The target was a DNA polymerase beta domain protein region from Chrysiogenaceae.

Target sequence: MLHEALKQTNLTAEETRALEKALKQVKTKFAKVVTNAVIYGSTIKQSEPVKRKDLNVLVIMNQKDNDVARSLEEVLEQVDKKIKLDLKILSLEEYVAEAHLESSFYRKVTQEGVEIYKNDELLEPVSS

Starting antibody Fv, numbered sequentially along each chain: VH: QVQLKESGPGLVAPSQSLSITCTVSGFSLSDATVHWVRQPPGKGLEWLGVIINIIPISYNSALMSRLSINRDNSKSQVFLKLNSLQTDDTAIYYCARYNITDDENKDYWGQGTLVTVSA VL: DIQMTQSPASLSASVGETVTITCRASENRMFMFAWYQHKQGKSPQLLVYNIYYLFEGVPSRFSGSGSGTQFSLKINSLQPEDFGSYYCQHMMRESNTFGGGTKLEIK

Predicted complex (target, then binder):
Amino acid sequence: MLHEALKQTNLTAEETRALEKALKQVKTKFAKVVTNAVIYGSTIKQSEPVKRKDLNVLVIMNQKDNDVARSLEEVLEQVDKKIKLDLKILSLEEYVAEAHLESSFYRKVTQEGVEIYKNDELLEPVSS
Amino acid sequence: QVQLKESGPGLVAPSQSLSITCTVSGFSLSDATVHWVRQPPGKGLEWLGVIINIIPISYNSALMSRLSINRDNSKSQVFLKLNSLQTDDTAIYYCARYNITDDENKDYWGQGTLVTVSA
Amino acid sequence: DIQMTQSPASLSASVGETVTITCRASENRMFMFAWYQHKQGKSPQLLVYNIYYLFEGVPSRFSGSGSGTQFSLKINSLQPEDFGSYYCQHMMRESNTFGGGTKLEIK
């Protein structure tokens, strides 16, 4: 999933490695919590490489939990010494609130973003 | 200009299926959220479902077993299908989009299409 | 699902009066709350989103308020064009229930 997603981007090898480290932590420590992750920013889809200080990452959690959100920040922002991940953490309900009315943030993420992680098991509704 | 228009069958028999097409223009459907709402005669508004990017489509839980929503971004169309029709599925059906960005703070609705389910 | 109990079901008032419509949610778990106007023969129109904020073109005589499980739409100095039906709605991932509606008739 990550390598296919990154074909749309101009991320550097260092930025890619930072994301690989972050996703490894998500899969090992937050597999029951994180439903989606999306990198975004006005520069990531440009044809020419761009030097960036930060890489913006939307992380969606299945339920609102401030302690888990703090843990996500502590773990994921420290995965790499050179590349800072600037996390935006929303619950599913907070993301849906942005999405229902197509807020500026929702449009920014859908136009600029590339999805790098999805946990289908956390997103599948129970059949009824 | 942003426009949505519903197109449906008008009259349908019970137990059959209803298909409604929402055709949009003036915006890219691939980036948009589209809502479906209906109003039975003499009754209130009922939300049917919403199609959102990144997460799966959400449906009204009471209709979920009979209802599907799909889109074709290349044709700028969203499709609503309701199976196993009953007479109380008679309603005006609407598709809608909202936008609360810094440049725009408006809602956009189709004019609605009446579907009558009658033997 | 969250149930929305809207009151009153119908209301008659004169031009220039102030009216208030209320909604009570069955749970305090909503993330987005909105008010709609729906006139017969027309499409619905959003008036208020996120409890307080007016959509573009909505007159300032409309205002929303609320907290917890109780929400209100207030219309000051009622005008003839304000007659019609009004609906509250919560918006969540899997529940987007409208209230039962209030029919506002101008005397």

Every structure and every effect on binding here was computed by prediction, not measured.

The first variant carried VL E94L, replacing a CDR-L3 glutamate that had no stable contact with the target. The substitution was predicted to hurt binding badly, so the starting design remained the incumbent. The variant could not be placed reliably on the target, and the contacts did not explain the loss.

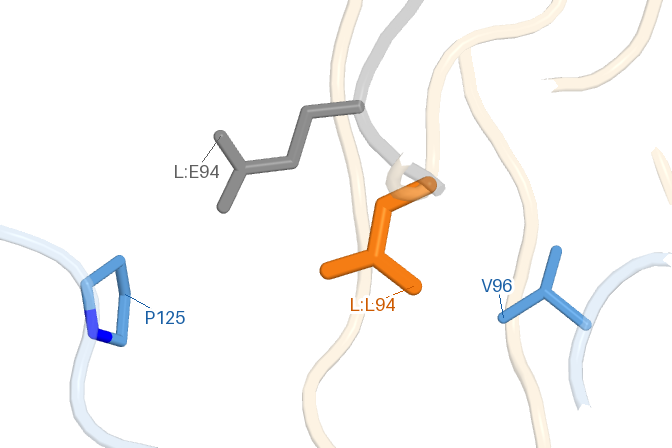
VL E94L laid onto the earlier pose near target Val96 and Pro125, with the old side chain gray, the new one orange and target residues blue. The close-ups each come from a single predicted structure, whose polar contacts are dashed; the description keeps to bonds found in a majority of the models.

VH I55V shortened a CDR-H2 isoleucine that rested against target Tyr95 and Leu123. With it, the binder was expected to bind about as tightly, and the incumbent stayed. Valine lay against target Leu92 and Tyr95, while VH Asp31 gained a backbone hydrogen bond to target Thr110. This hydrophobic patch apparently accepted either branched side chain.

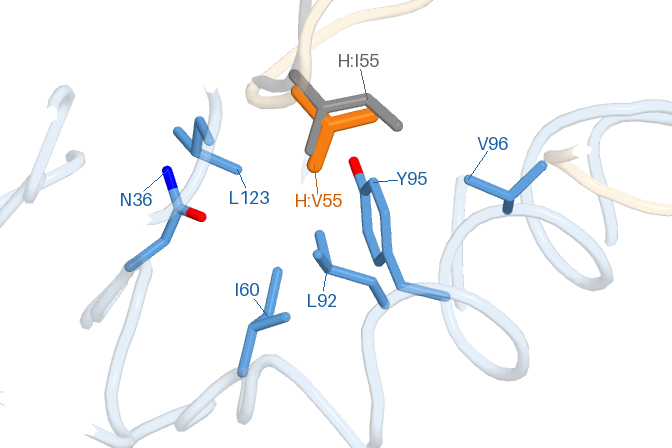
VH I55V with target Leu92, Tyr95 and Leu123.

VH T33V removed the hydroxyl from a CDR-H1 threonine that touched target Ala99, His100 and Glu102. Its side chain had hydrogen-bonded to target Tyr106 and the Ala99 backbone, and its own backbone to Glu102. Of the two designs, the incumbent was by far the better predicted binder. No dependable pose emerged, but since valine is nearly threonine's shape, the missing hydroxyl was the likely cause.

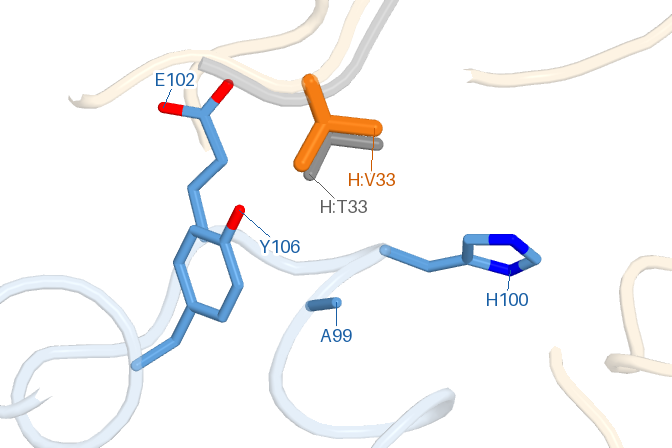
VH T33V with target Ala99, His100, Glu102 and Tyr106.

VH R97S replaced a CDR-H3 arginine that formed a salt bridge with target Glu102 while lying near the like-charged target Arg107. Placed in the incumbent, it shifted predicted binding sharply for the worse. The variant's pose was uncertain. Losing the salt bridge probably outweighed any relief from repulsion.

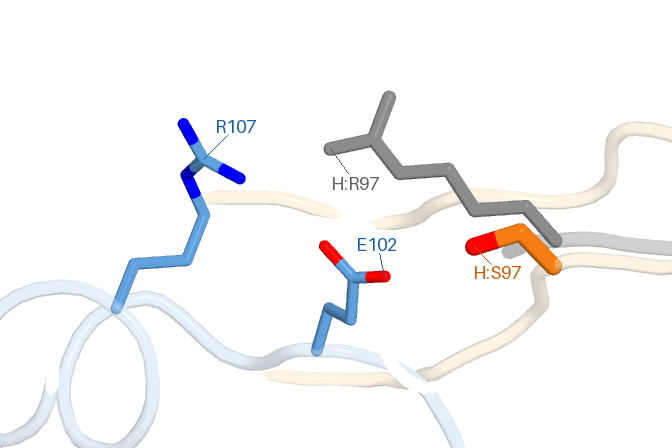
VH R97S laid onto the earlier pose beside target Glu102 and Arg107.

VH N99V and VH I100M came together in CDR-H3. The asparagine had grazed target Leu101, Glu102 and Arg107; the isoleucine had touched target Leu101 and Ser103, bonding backbone to backbone with Leu101. The pair seemed to help predicted binding and entered the incumbent. Valine remained peripheral, while methionine kept the packing and hydrogen bond with target Leu101. Some packing was lost, including that of VH Thr33 against target His100, so the contacts did not explain the gain, and neither substitution could be credited alone.

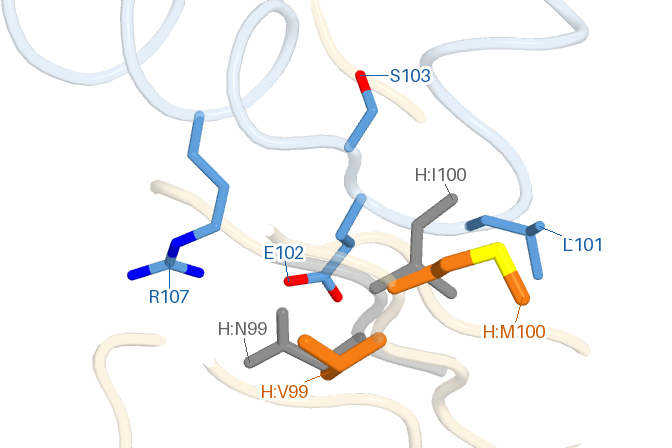
VH N99V and VH I100M with target Leu101, Glu102, Ser103 and Arg107.

VH I55P was paired with VL M91Y. In this incumbent, the isoleucine lay against target Leu92 and Tyr95, and the CDR-L3 methionine brushed target His100. With both changes, the binder was expected to bind far less tightly. Tyrosine packed against target His100 and Leu101, but proline only skimmed target Leu123, and neighboring CDR-H2 contacts rearranged. Proline may have distorted that loop, though its effect was not isolated.

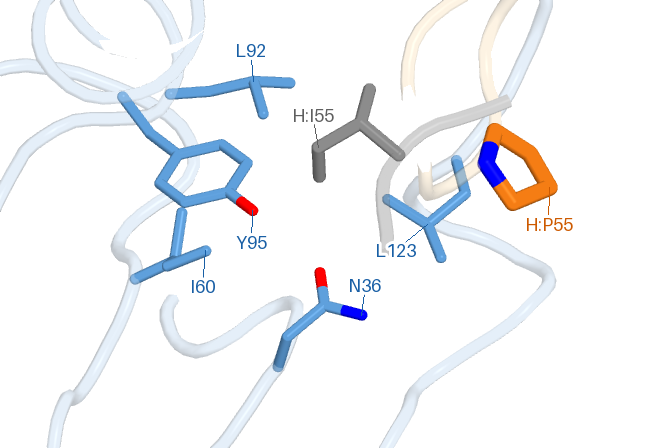
VH I55P with target Leu92, Tyr95 and Leu123.

VH I54V trimmed a CDR-H2 isoleucine that contacted target Asn36, Val38 and Tyr95. Between variant and incumbent, the prediction strongly favored the incumbent. Valine kept those partners and added a backbone hydrogen bond to target Asn36, while VH Ile55 lost target Leu92. The smaller side chain may have filled the site less completely.

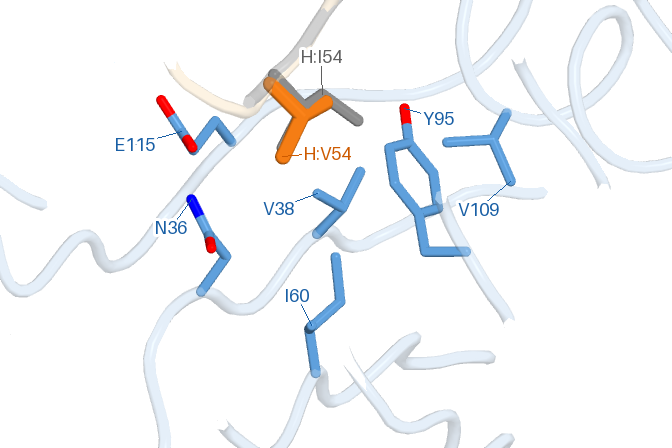
VH I54V with target Asn36, Val38 and Tyr95.

VH I52M changed a CDR-H2 isoleucine that sat against target Ala99. It shifted computed binding favorably and was carried forward. Methionine reached target Val96 as well as Ala99; elsewhere, VL Phe31 met target Glu93 and VL Arg93 met target Leu123. A longer, flexible side chain probably followed this helix face better.

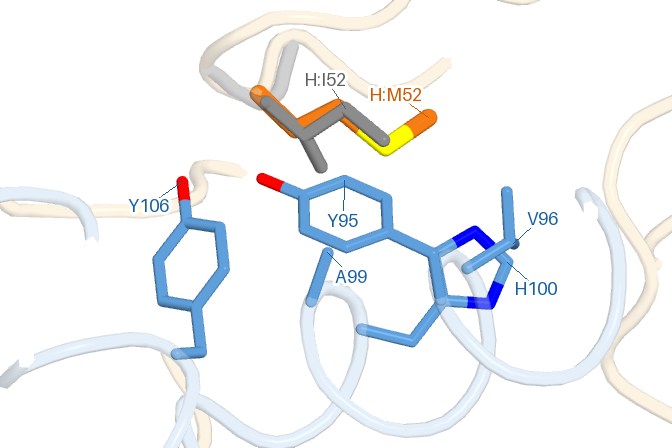
VH I52M with target Val96, Ala99 and His100.

VH T33V and VL E94L were then combined in the updated incumbent. The threonine had hydrogen-bonded to target Ala99, Glu102 and Tyr106, and the glutamate lightly touched target Pro125 and Val126. The combination was predicted to hurt binding. Leucine packed against target Pro125. Valine touched the threonine's partners but kept only the backbone bond to target Glu102. Lost hydrogen bonds plausibly contributed, although this variant could not apportion the blame.

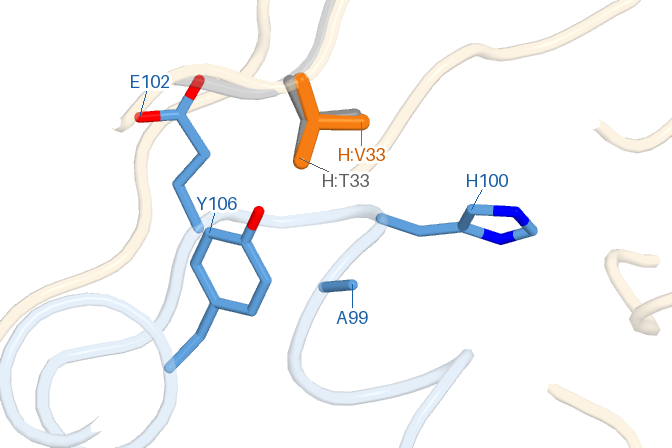
VH T33V with target Ala99, Glu102 and Tyr106.

VH A32S added a hydroxyl to a CDR-H1 alanine in marginal contact with target Glu102 and Tyr106. The binder was expected to hold about as tightly as before, and alanine was retained. Serine made a backbone hydrogen bond to target Tyr106, a reminder that an extra bond need not improve a design.

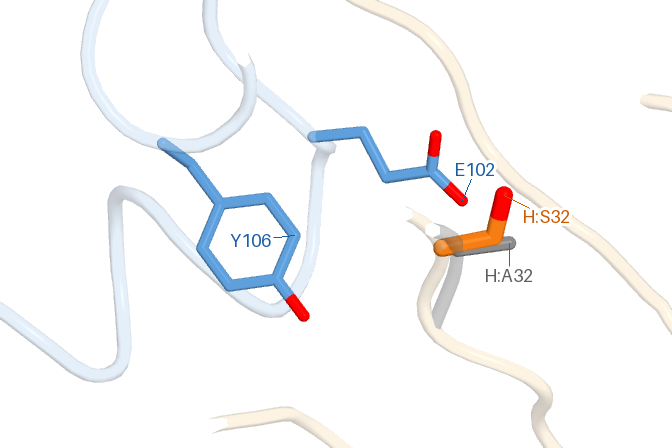
VH A32S with target Glu102 and Tyr106.

VH T33L put leucine in place of the threonine bonded to target Ala99, Glu102 and Tyr106. Of the two designs, the incumbent was much the better modelled binder. The variant found no convincing pose. Leucine lacks the hydroxyl, and its bulk may also have crowded the site.

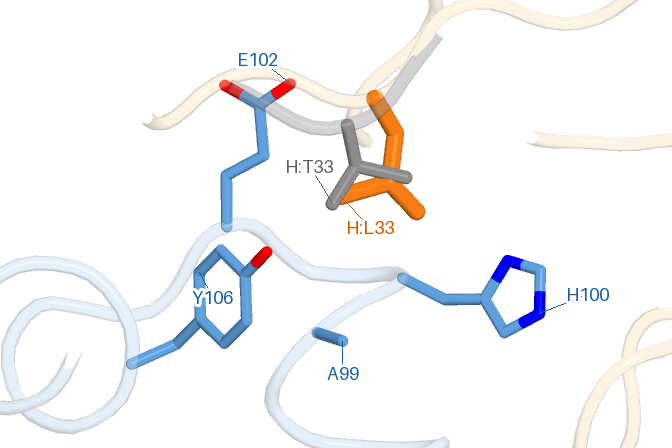
VH T33L with target Ala99, His100, Glu102 and Tyr106.

VH T101V accompanied VL F31P. The CDR-H3 threonine had touched target Ser103 and Ser104, and the CDR-L1 phenylalanine target Glu93. Introduced into the incumbent, they shifted predicted binding unfavorably. Valine lay against target Ser104 and Arg107, proline made no lasting contact, and VL Arg93 lost target Leu123. Either the missing ring or a nonpolar group among polar neighbors could have been responsible.

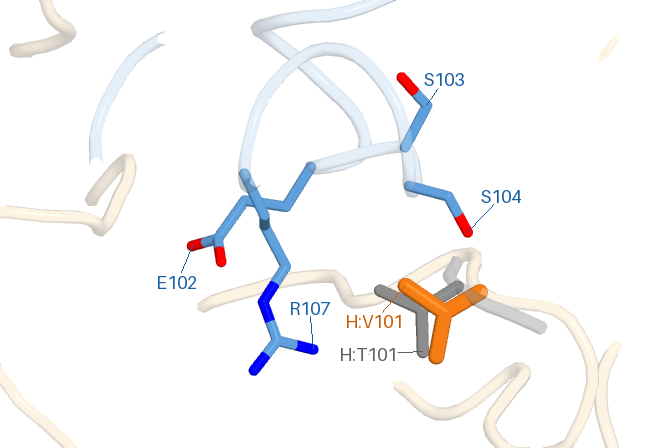
VH T101V with target Ser103, Ser104 and Arg107.

VL N96Y enlarged a CDR-L3 asparagine that just reached target His100. In the prediction, it hurt binding severely. Tyrosine packed against and hydrogen-bonded to that histidine, but VH Ile55 lost target Leu92 and VL Arg93 lost target Leu123. Accommodating the ring may have displaced other parts of the interface.

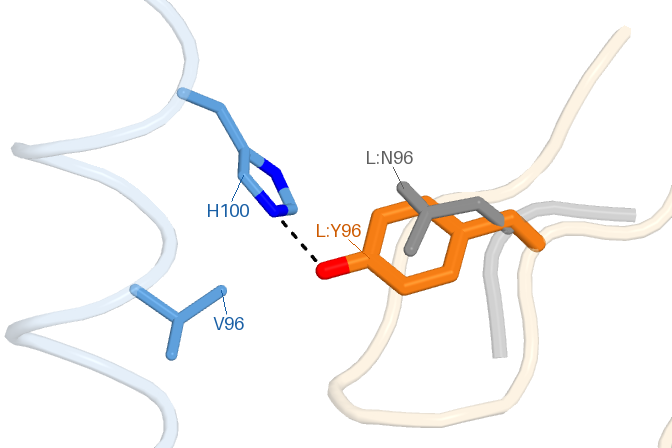
VL N96Y with target Val96 and His100.

VH T33V was tried alone in the current incumbent, where the threonine still bonded to target Ala99, Glu102 and Tyr106. With valine, the binder was expected to bind less tightly. Valine packed against those residues and kept its backbone bond, but the side-chain hydrogen bonds vanished, as did the packing of VH Asn53 against target Tyr106. This supported the inference that the hydroxyl mattered.

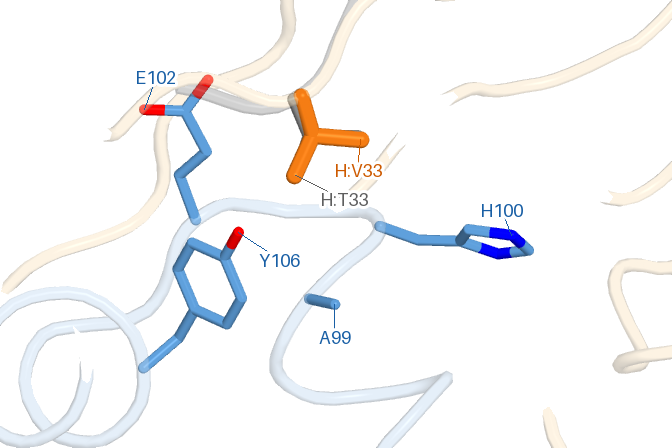
VH T33V among target Ala99, His100, Glu102 and Tyr106.

VL N96L exchanged the asparagine at the edge of target His100 for leucine. The better predicted binder was the incumbent, by a wide margin. Leucine pressed against the histidine, but VH Pro56, VL Phe31 and VL Tyr49 lost contacts, and VL Glu94 approached the like-charged target Glu93. As with tyrosine, closer local contact seemed to unsettle the wider fit.

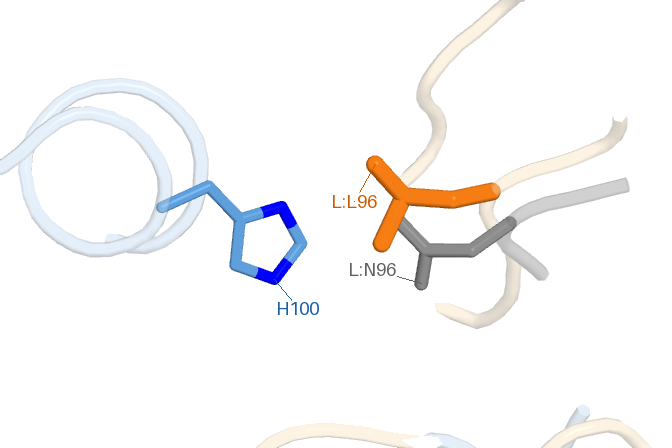
VL N96L with target His100.

VH I54F replaced the isoleucine lying against target Asn36, Val38 and Tyr95. Placed in the incumbent, it shifted predicted binding favorably and was kept. Phenylalanine retained target Val38 and Tyr95, reached target Val109, Thr110 and Glu115, and made a backbone hydrogen bond to target Asn36. Valine had made that bond too, so fuller occupation of this largely hydrophobic site was the likelier explanation.

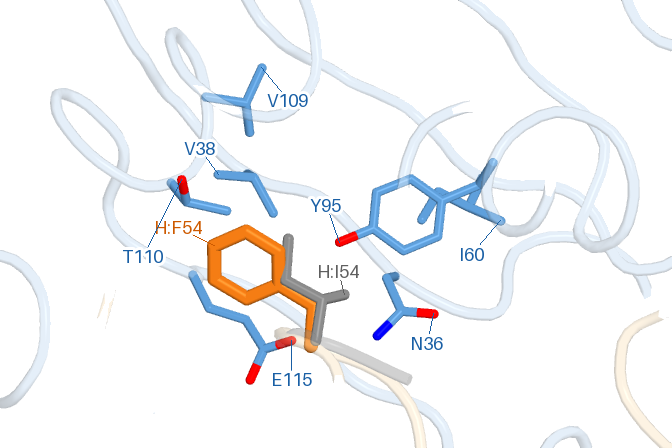
VH I54F with target Asn36, Val38, Tyr95, Val109, Thr110 and Glu115.

The best design overall carried VH I52M, I54F, N99V and I100M. It was predicted to bind far better than the start, with a confidently modelled interface.

Final sequence: VH: QVQLKESGPGLVAPSQSLSITCTVSGFSLSDATVHWVRQPPGKGLEWLGVIMNFIPISYNSALMSRLSINRDNSKSQVFLKLNSLQTDDTAIYYCARYVMTDDENKDYWGQGTLVTVSA VL: DIQMTQSPASLSASVGETVTITCRASENRMFMFAWYQHKQGKSPQLLVYNIYYLFEGVPSRFSGSGSGTQFSLKINSLQPEDFGSYYCQHMMRESNTFGGGTKLEIK

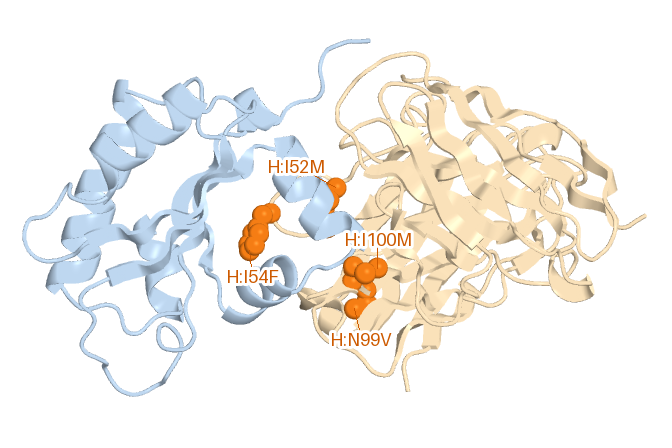
The final complex, with the target pale blue, the binder pale orange and side chains that differ from the start as orange spheres.

Taken together, the predictions favored polar anchors around target residues Ala99 to Tyr106: threonine at VH 33 for its hydrogen bonds, and arginine at VH 97 opposite target Glu102. VH His35 also bonded to the backbone of target His100, while VH Tyr98, VL Met32 and VL Tyr49 surrounded target Leu101, though these positions were never varied. Valine and methionine at VH 99 and 100 were favored as a pair.

In CDR-H2, the predictions favored hydrophobic side chains with reach: methionine at VH 52 across target Val96 and Ala99, and phenylalanine at VH 54 among target Val38, Tyr95 and Val109, with isoleucine or valine at VH 55. They disfavored removing the polar anchors, shrinking VH 54, putting leucine or tyrosine at VL 96 and, at least in the starting design, leucine at VL 94. Prolines at VH 55 and VL 31 were also suspect, although each was tested only alongside another substitution.